Designing a nanobody against a bacterial DUF4258 domain-containing protein

The surface this nanobody covers on its target, a bacterial DUF4258 domain-containing protein, consists of the N-terminal strand and a neighbouring helical patch. All structures and changes in binding described here are computed predictions, not laboratory measurements.

Target sequence: MALVFSGHALKRMIIRNIDPQTVASIIAAGTCIAEYRDDKPFPSRLLSGWDGNRPIHVVAATDIENDLEYIITVYEPETGKWDESFTKRRTL

Starting nanobody: EVQLVESGGGLVQPGGSLRLSCAASGRTDSITTMGWYRQAPGKGRELVAGISRSSGSKGYADSVKGRFTISRDNAKNTLYLQMNSLRPEDTAVYYCAFHRLEIIPGQLIVTPYWGQGTLVTVSS

This is the structural model for those sequences.
Amino acid sequence: MALVFSGHALKRMIIRNIDPQTVASIIAAGTCIAEYRDDKPFPSRLLSGWDGNRPIHVVAATDIENDLEYIITVYEPETGKWDESFTKRRTL
Amino acid sequence: EVQLVESGGGLVQPGGSLRLSCAASGRTDSITTMGWYRQAPGKGRELVAGISRSSGSKGYADSVKGRFTISRDNAKNTLYLQMNSLRPEDTAVYYCAFHRLEIIPGQLIVTPYWGQGTLVTVSS
């Protein structure tokens, strides 16, 4: 499934020095921590992974008909809002 | 189209060594990175090691650092994983993956290619 990077995702990746290959590895081997089956035009999911010691979250939408994964956004999750694995939100 | 064939898996005792190979054929001209992934029964797939085609920079999962070495032979279009000091928790199906990066108007596209996998079993 080929990955298509949006302009928003690319801008964040440049600012944060995140390689497209890091995102590809997270799509391939990251932890799916949320699914948004009702998202339009395609269902999306939140994946968690790592760039070395740096946690990275990826939002991707799946176009199953065309075998494409659209990379919607990429960000470094805030330490205070997530557990040590960056897969579960901390309760306040 | 890129085709990948893994080999070198097998049964080995703890503390033993194996060398995995991933032979690539087809259209390899735009490949930017190559890597090894593994999936143990009942677990998700994890990245084991990766290497950049252009710079040769290597990265490893913490669980394999100091024990595994990724390398490549550009002349043979072959990626290797030398696995030393093997442990039972290294038991998994190992997959190689190559990524092609393409720029077209308005988009960056990354296309993964996967091998079929080779089984590594570490057991006494």

Numbering is sequential along each chain and follows no antibody scheme. Target residues are marked as such, and all others belong to the nanobody.

At the start, Leu108 and Val110 in the CDR3 loop form backbone hydrogen bonds with target Phe5 and Leu3, respectively. Thr33 in CDR1, Leu101 in CDR3 and the framework residues Tyr37 and Trp114 rest on the helical patch. Each round edits the working design, meaning the best so far, and is compared with it.

1. Q: What does Thr32Ser/Thr111Glu/Pro112Arg do? A: Predicted binding is much weaker. Originally Pro112 lies against target Met1, Thr111 grazes target Ala2, and Thr32 in CDR1 has no lasting contact. The variant cannot be placed reliably on the target, and this round singles out none of its edits.

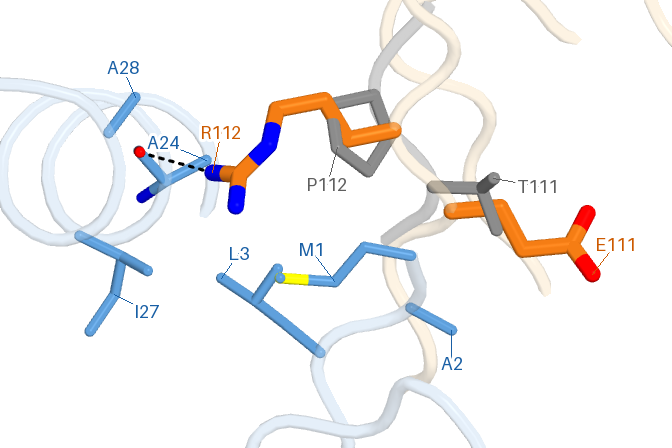
Pro112Arg and Thr111Glu near target Met1, Ala2 and Leu3, with old side chains gray, new ones orange and target residues blue. Each close-up shows one of several predicted models, with close polar atoms joined by dashes; a bond that most other predictions lack is treated as absent in the text.

2. Q: How does Thr32Pro/Leu101Pro/Thr111Asp fare? A: It is predicted to bind far more weakly. The leucine that meets target Pro20 is gone, and the prolines may distort CDR1 and CDR3, but there is no dependable model of the new contacts.

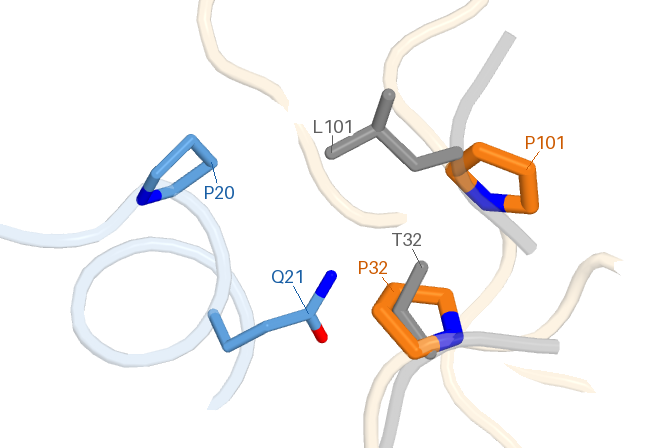
Leu101Pro and Thr32Pro, overlaid on the working design's pose, near target Pro20 and Gln21.

3. Q: What follows from Thr111Ile? A: Predicted binding is far weaker. Thr111 only brushes target Ala2, and the variant's position is uncertain. The contacts do not explain why trading a hydroxyl for more hydrocarbon costs so much.

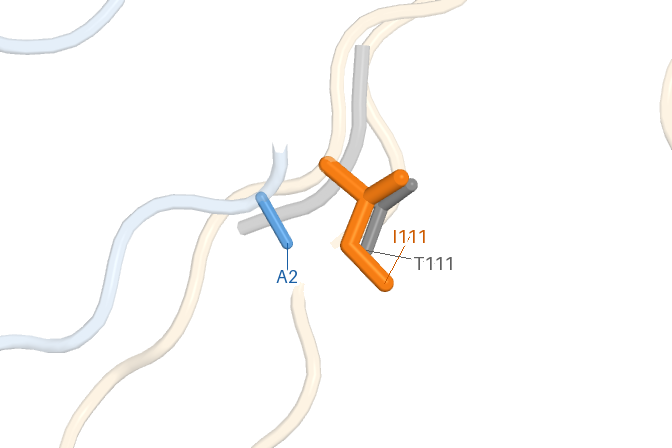
Thr111Ile, overlaid on the working design's pose, beside target Ala2.

4. Q: What about Pro112Arg alone? A: Much weaker binding is predicted. Proline rests on target Met1, whereas the arginine variant finds no convincing placement. A charged side chain probably suits this nonpolar area poorly, and this edit could by itself account for round 1.

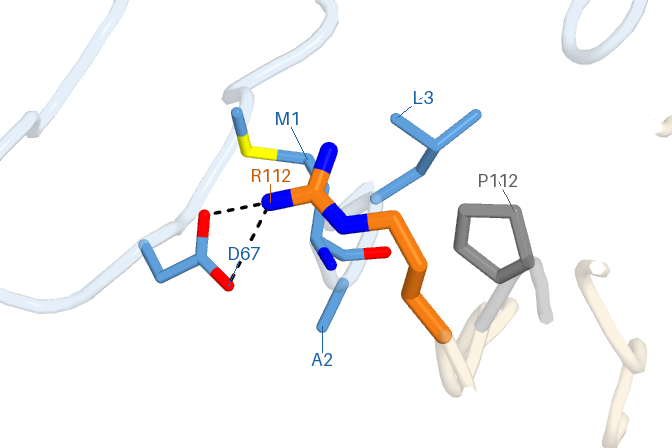
Pro112Arg with target Met1, Ala2, Leu3 and Asp67.

5. Q: What is the effect of Thr32Ile/Ile109Val? A: The variant is predicted to bind more weakly. Thr32 has no regular partner, and Ile109 in CDR3 only skims target Ala2, Leu3 and Val4. With the new arrangement uncertain, the cause stays open.

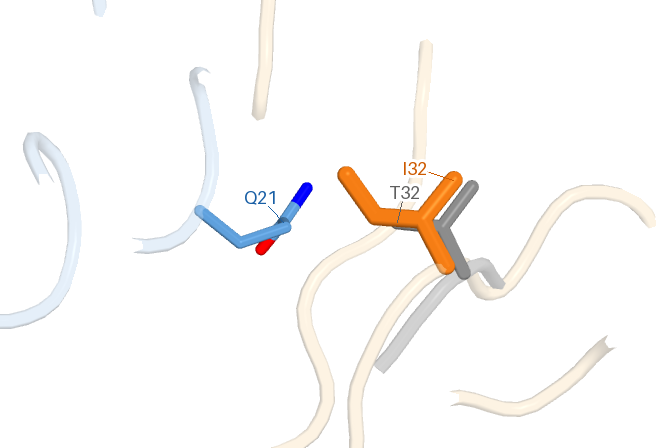
Thr32Ile, superimposed on the working design's pose, near target Gln21.

6. Q: How does Leu101Arg/Leu108Trp/Pro112Gly compare? A: Predicted binding is much weaker. Before the edits, Leu108 nestles among target Phe5, Leu10 and Pro20, Leu101 also meets that proline, and Pro112 meets target Met1. Added charge, bulk or flexibility could each spoil these nonpolar contacts, but no trustworthy complex emerges.

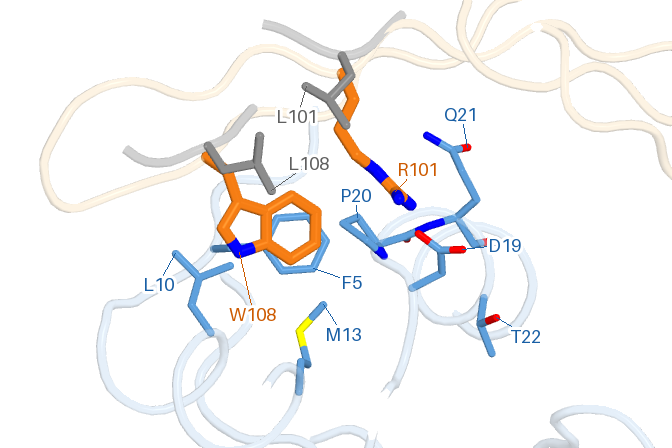
Leu108Trp and Leu101Arg, overlaid on the working design's pose, near target Phe5, Leu10 and Pro20.

7. Q: What happens with Leu108Asn/Thr111Arg? A: The design is predicted to bind far more weakly. A polar amide replaces the leucine facing target Phe5, Leu10 and Pro20, and a charge replaces the threonine near target Ala2. Either could be responsible, and the new contacts are unresolved.

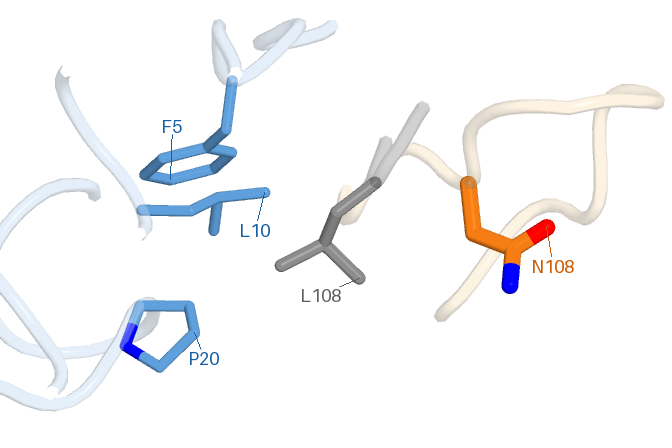
Leu108Asn, superimposed on the working design's pose, with target Phe5, Leu10 and Pro20.

8. Q: What does Leu108Trp/Ile109Met/Val110Ile do? A: It makes predicted binding much weaker. This stretch normally pairs with the target strand, with Leu108 and Val110 both against target Phe5. The variant stays hydrophobic yet has no reliable placement, which suggests that shape matters too.

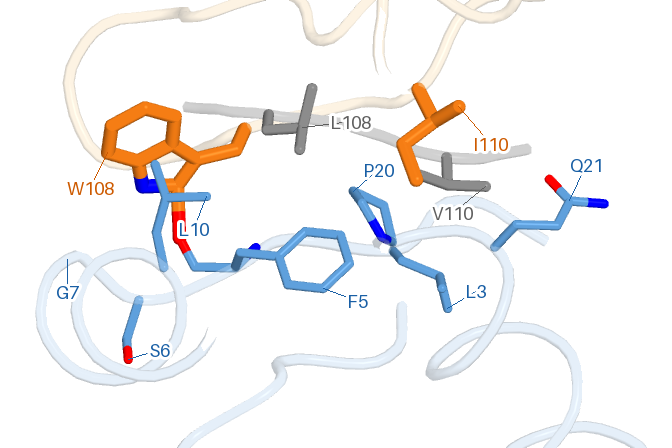
Leu108Trp and Val110Ile near target Leu3, Phe5, Leu10 and Pro20.

9. Q: How does His99Tyr/Pro112Leu fare? A: Predicted binding is weaker, so the starting nanobody remains the working design. His99 in CDR3 lightly touches target Ala24, and Pro112 sits on target Met1. The variant's complex is too uncertain to show what either larger side chain does.

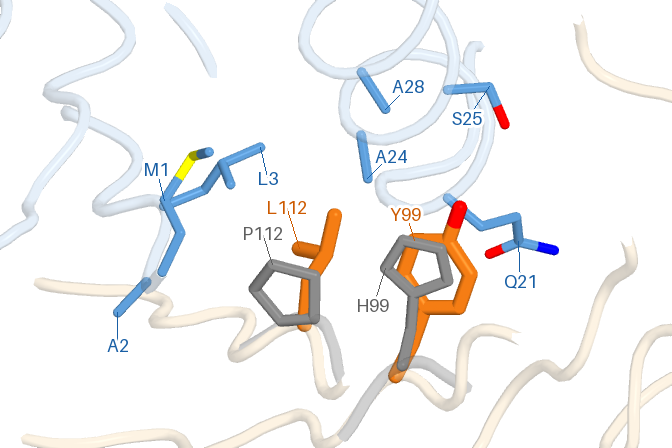
Pro112Leu and His99Tyr near target Met1, Gln21 and Ala24.

10. Q: What follows from Ser52Lys? A: Predicted binding is stronger, and the edit is kept. Ser52 in CDR2 has no lasting contact, but the longer, positively charged lysine forms a salt bridge with Asp19 in a target loop. That new pairing is the likely source of the gain.

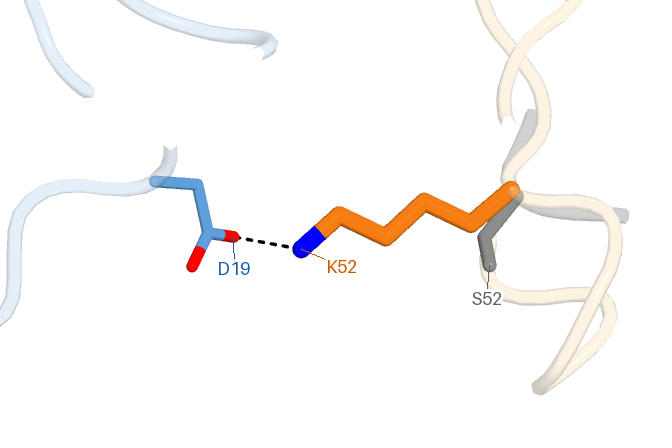
Ser52Lys with target Asp19.

11. Q: What is the effect of Val110Leu/Pro112Met? A: The variant is predicted to bind more tightly and becomes the working design. Leu110 keeps the backbone bond to target Leu3, while its side chain shifts from target Phe5 to target Pro20 and Ala24. Met112 still touches target Met1, reaches target Ala24, and adds a backbone hydrogen bond to target Met1, plausibly because methionine has the amide hydrogen that proline lacks. Elsewhere, Leu101 firms up against target Pro20 and His99 eases off target Ala24. Both longer side chains seem to link strand to helix, though their contributions are not separated.

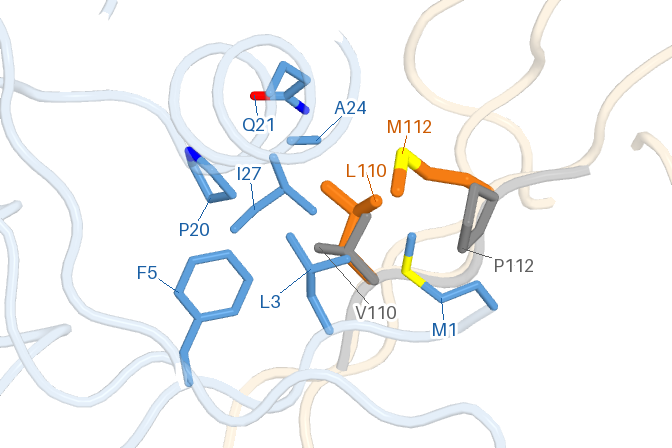
Val110Leu and Pro112Met with target Met1, Leu3, Phe5, Pro20 and Ala24.

12. Q: What about Leu108Asn alone? A: Far weaker binding is predicted. Asparagine keeps the backbone bond to target Phe5 and still touches target Phe5 and Leu10, but it loses target Pro20. Although Leu110 picks up target Phe5, a polar amide apparently cannot stand in for leucine on this hydrophobic patch.

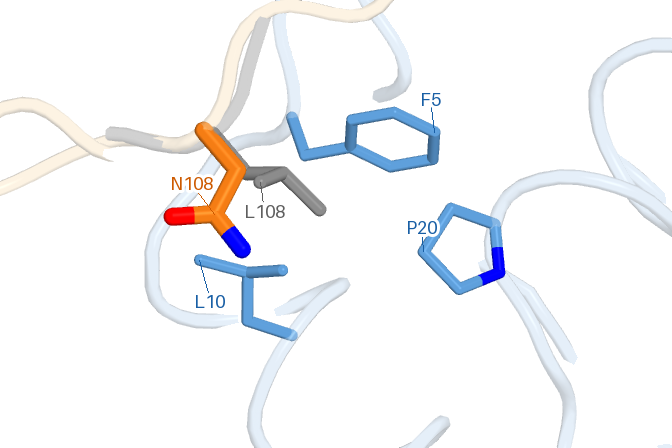
Leu108Asn with target Phe5, Leu10 and Pro20.

13. Q: What does Ser57Asp do? A: Predicted binding is essentially unchanged, and the edit is not adopted here. Neither serine nor aspartate at this CDR2 position makes a persistent contact with the target.

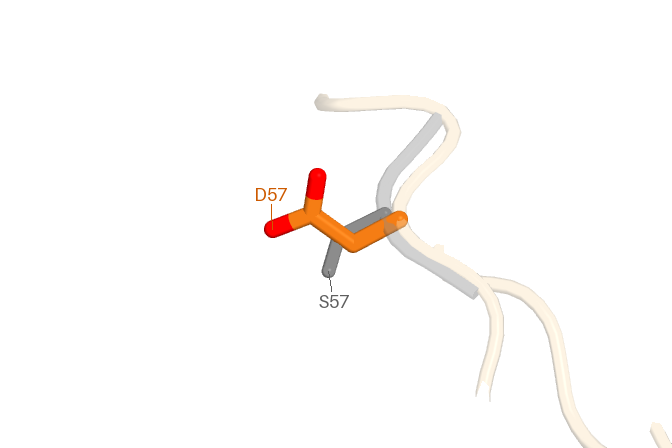
Ser57Asp, with no target residue near enough to draw.

14. Q: How does Thr33Ser/His99Phe compare? A: Stronger binding is predicted, and both edits carry forward. Where histidine only grazes target Gln21 and Ala24, Phe99 settles against both. Ser33 stays on target Gln21 but gives up threonine's hydrogen bond to it, while Tyr37 trades contact with target Ala28 for a hydrogen bond to target Ser25. The nonpolar ring may cover the helix better, but neither edit is tested alone.

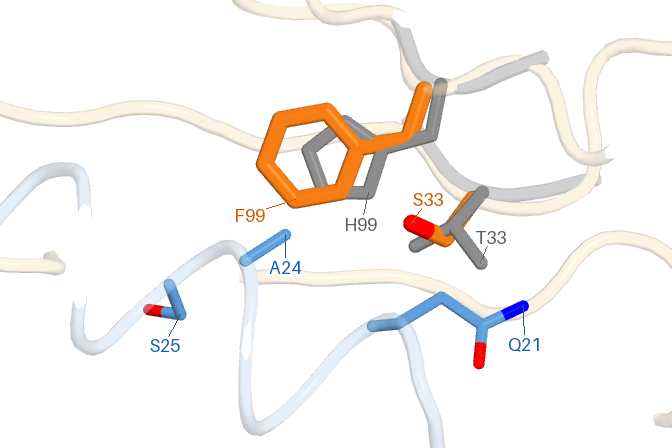
His99Phe and Thr33Ser with target Gln21, Ala24 and Ser25.

15. Q: What happens with Ser57Asp/Pro105Gly/Gln107Arg? A: This variant is predicted to bind more tightly, and all three edits join the working design. Positions 57 and 105 make no steady contact before or after, and Arg107, like glutamine, only brushes target Val4. Ile109 closes onto target Val4, and Leu110 loses a contact with target Gln21. Glycine may let CDR3 settle differently, but the contacts do not clearly explain the gain.

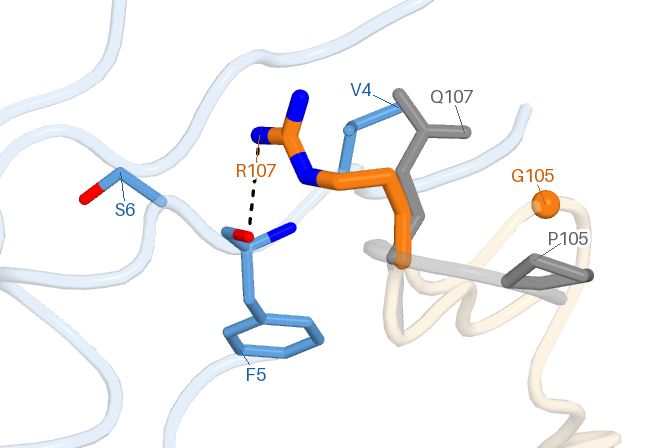
Gln107Arg and Pro105Gly near target Val4, Phe5 and Ser6.

16. Q: What follows from Met112Val? A: Predicted binding is much weaker. By now Met112 touches target Met1, Leu3, Ala24, Ile27 and Ala28, whereas valine keeps only the contact and backbone bond with target Met1. Hydrogen bonds from Thr32 to target Gln21 and from framework Arg45 to the backbone of target Ala28 disappear, as does Leu108's contact with target Pro20. New contacts of Tyr37 with target Ser25 and Leu110 with target Leu3 do not compensate. Valine seems too short to reach the helix.

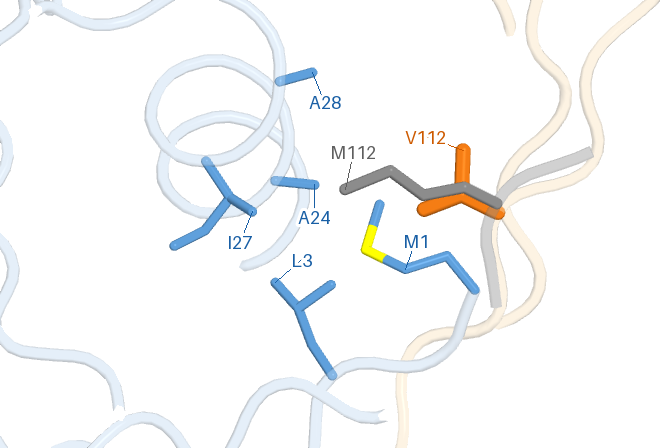
Met112Val with target Met1, Leu3, Ala24, Ile27 and Ala28.

17. Q: How does Leu110Val/Met112Leu fare? A: It is predicted to bind more weakly. The backbone pairing survives, but Val110 rests only on target Phe5 and Leu112 only on target Met1. Arg45 also loses its bond to target Ala28. Both edited positions let go of the helix, suggesting that hydrophobic character needs reach to go with it.

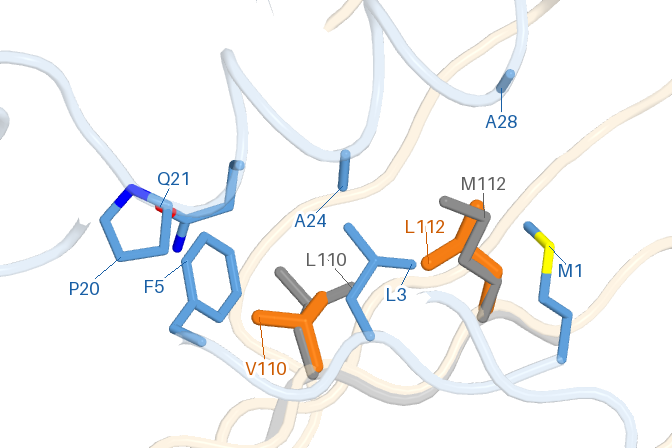
Leu110Val and Met112Leu with target Met1, Phe5, Pro20, Ala24 and Ala28.

18. Q: What is the effect of Leu108Phe/Thr111Ala? A: Predicted binding is far weaker. Phe108 keeps the backbone bond and the contacts with target Phe5 and Leu10 but loses target Pro20, while Ala111, like threonine, skims target Met1 and Ala2. Arg45, Phe99 and Leu101 lose their holds on target Ala28, Gln21 and Pro20, respectively, though Tyr37 gains contact with target Ser25. The bulkier ring may displace the nanobody, but round 3 shows that position 111 is sensitive too.

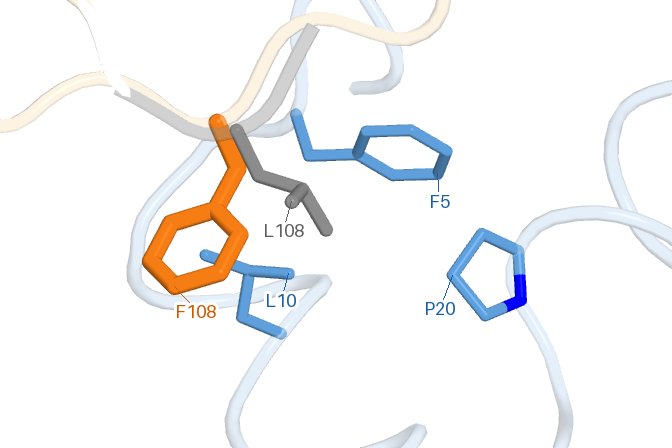
Leu108Phe with target Phe5, Leu10 and Pro20.

The best design overall comes from round 15 and is predicted to bind far more tightly than the starting nanobody. It carries Thr33Ser/Ser52Lys/Ser57Asp/His99Phe/Pro105Gly/Gln107Arg/Val110Leu/Pro112Met.

Final sequence: EVQLVESGGGLVQPGGSLRLSCAASGRTDSITSMGWYRQAPGKGRELVAGIKRSSGDKGYADSVKGRFTISRDNAKNTLYLQMNSLRPEDTAVYYCAFFRLEIIGGRLILTMYWGQGTLVTVSS

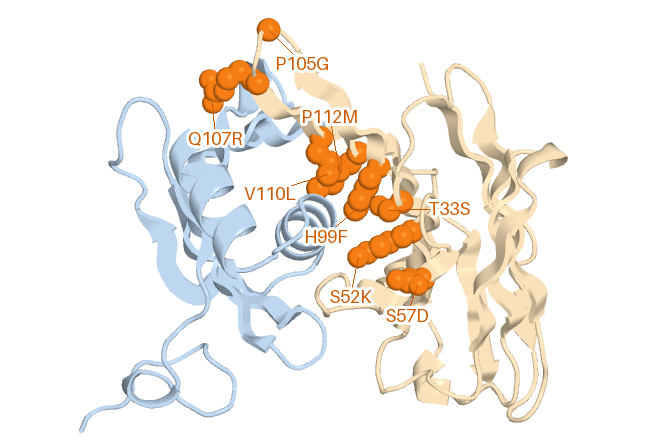
The whole final complex, with the target pale blue, the nanobody pale orange and side chains that differ from the start as orange spheres.

Against this target, the predictions favor a CDR3 whose backbone pairs with the N-terminal strand at positions 108, 110 and 112, while nonpolar side chains there reach across to the helical patch. Leucine suits 108, among target Phe5, Leu10 and Pro20. Leucine at 110 extends to target Pro20 and Ala24, and long, flexible methionine at 112 spans from target Met1 to target Ala28. Around this core, the favored design has Phe99 and Leu101 on the helix, Lys52 opposite target Asp19, and hydrogen bonds from Thr32, Tyr37 and Arg45.

The predictions argue against a polar side chain at 108 and a charged or short, branched one at 112. Aromatic rings at 108 also fare badly, though they appear only alongside other edits. Thr111 is best left alone: its contacts are faint, yet every variant that replaces it is predicted to bind much more weakly.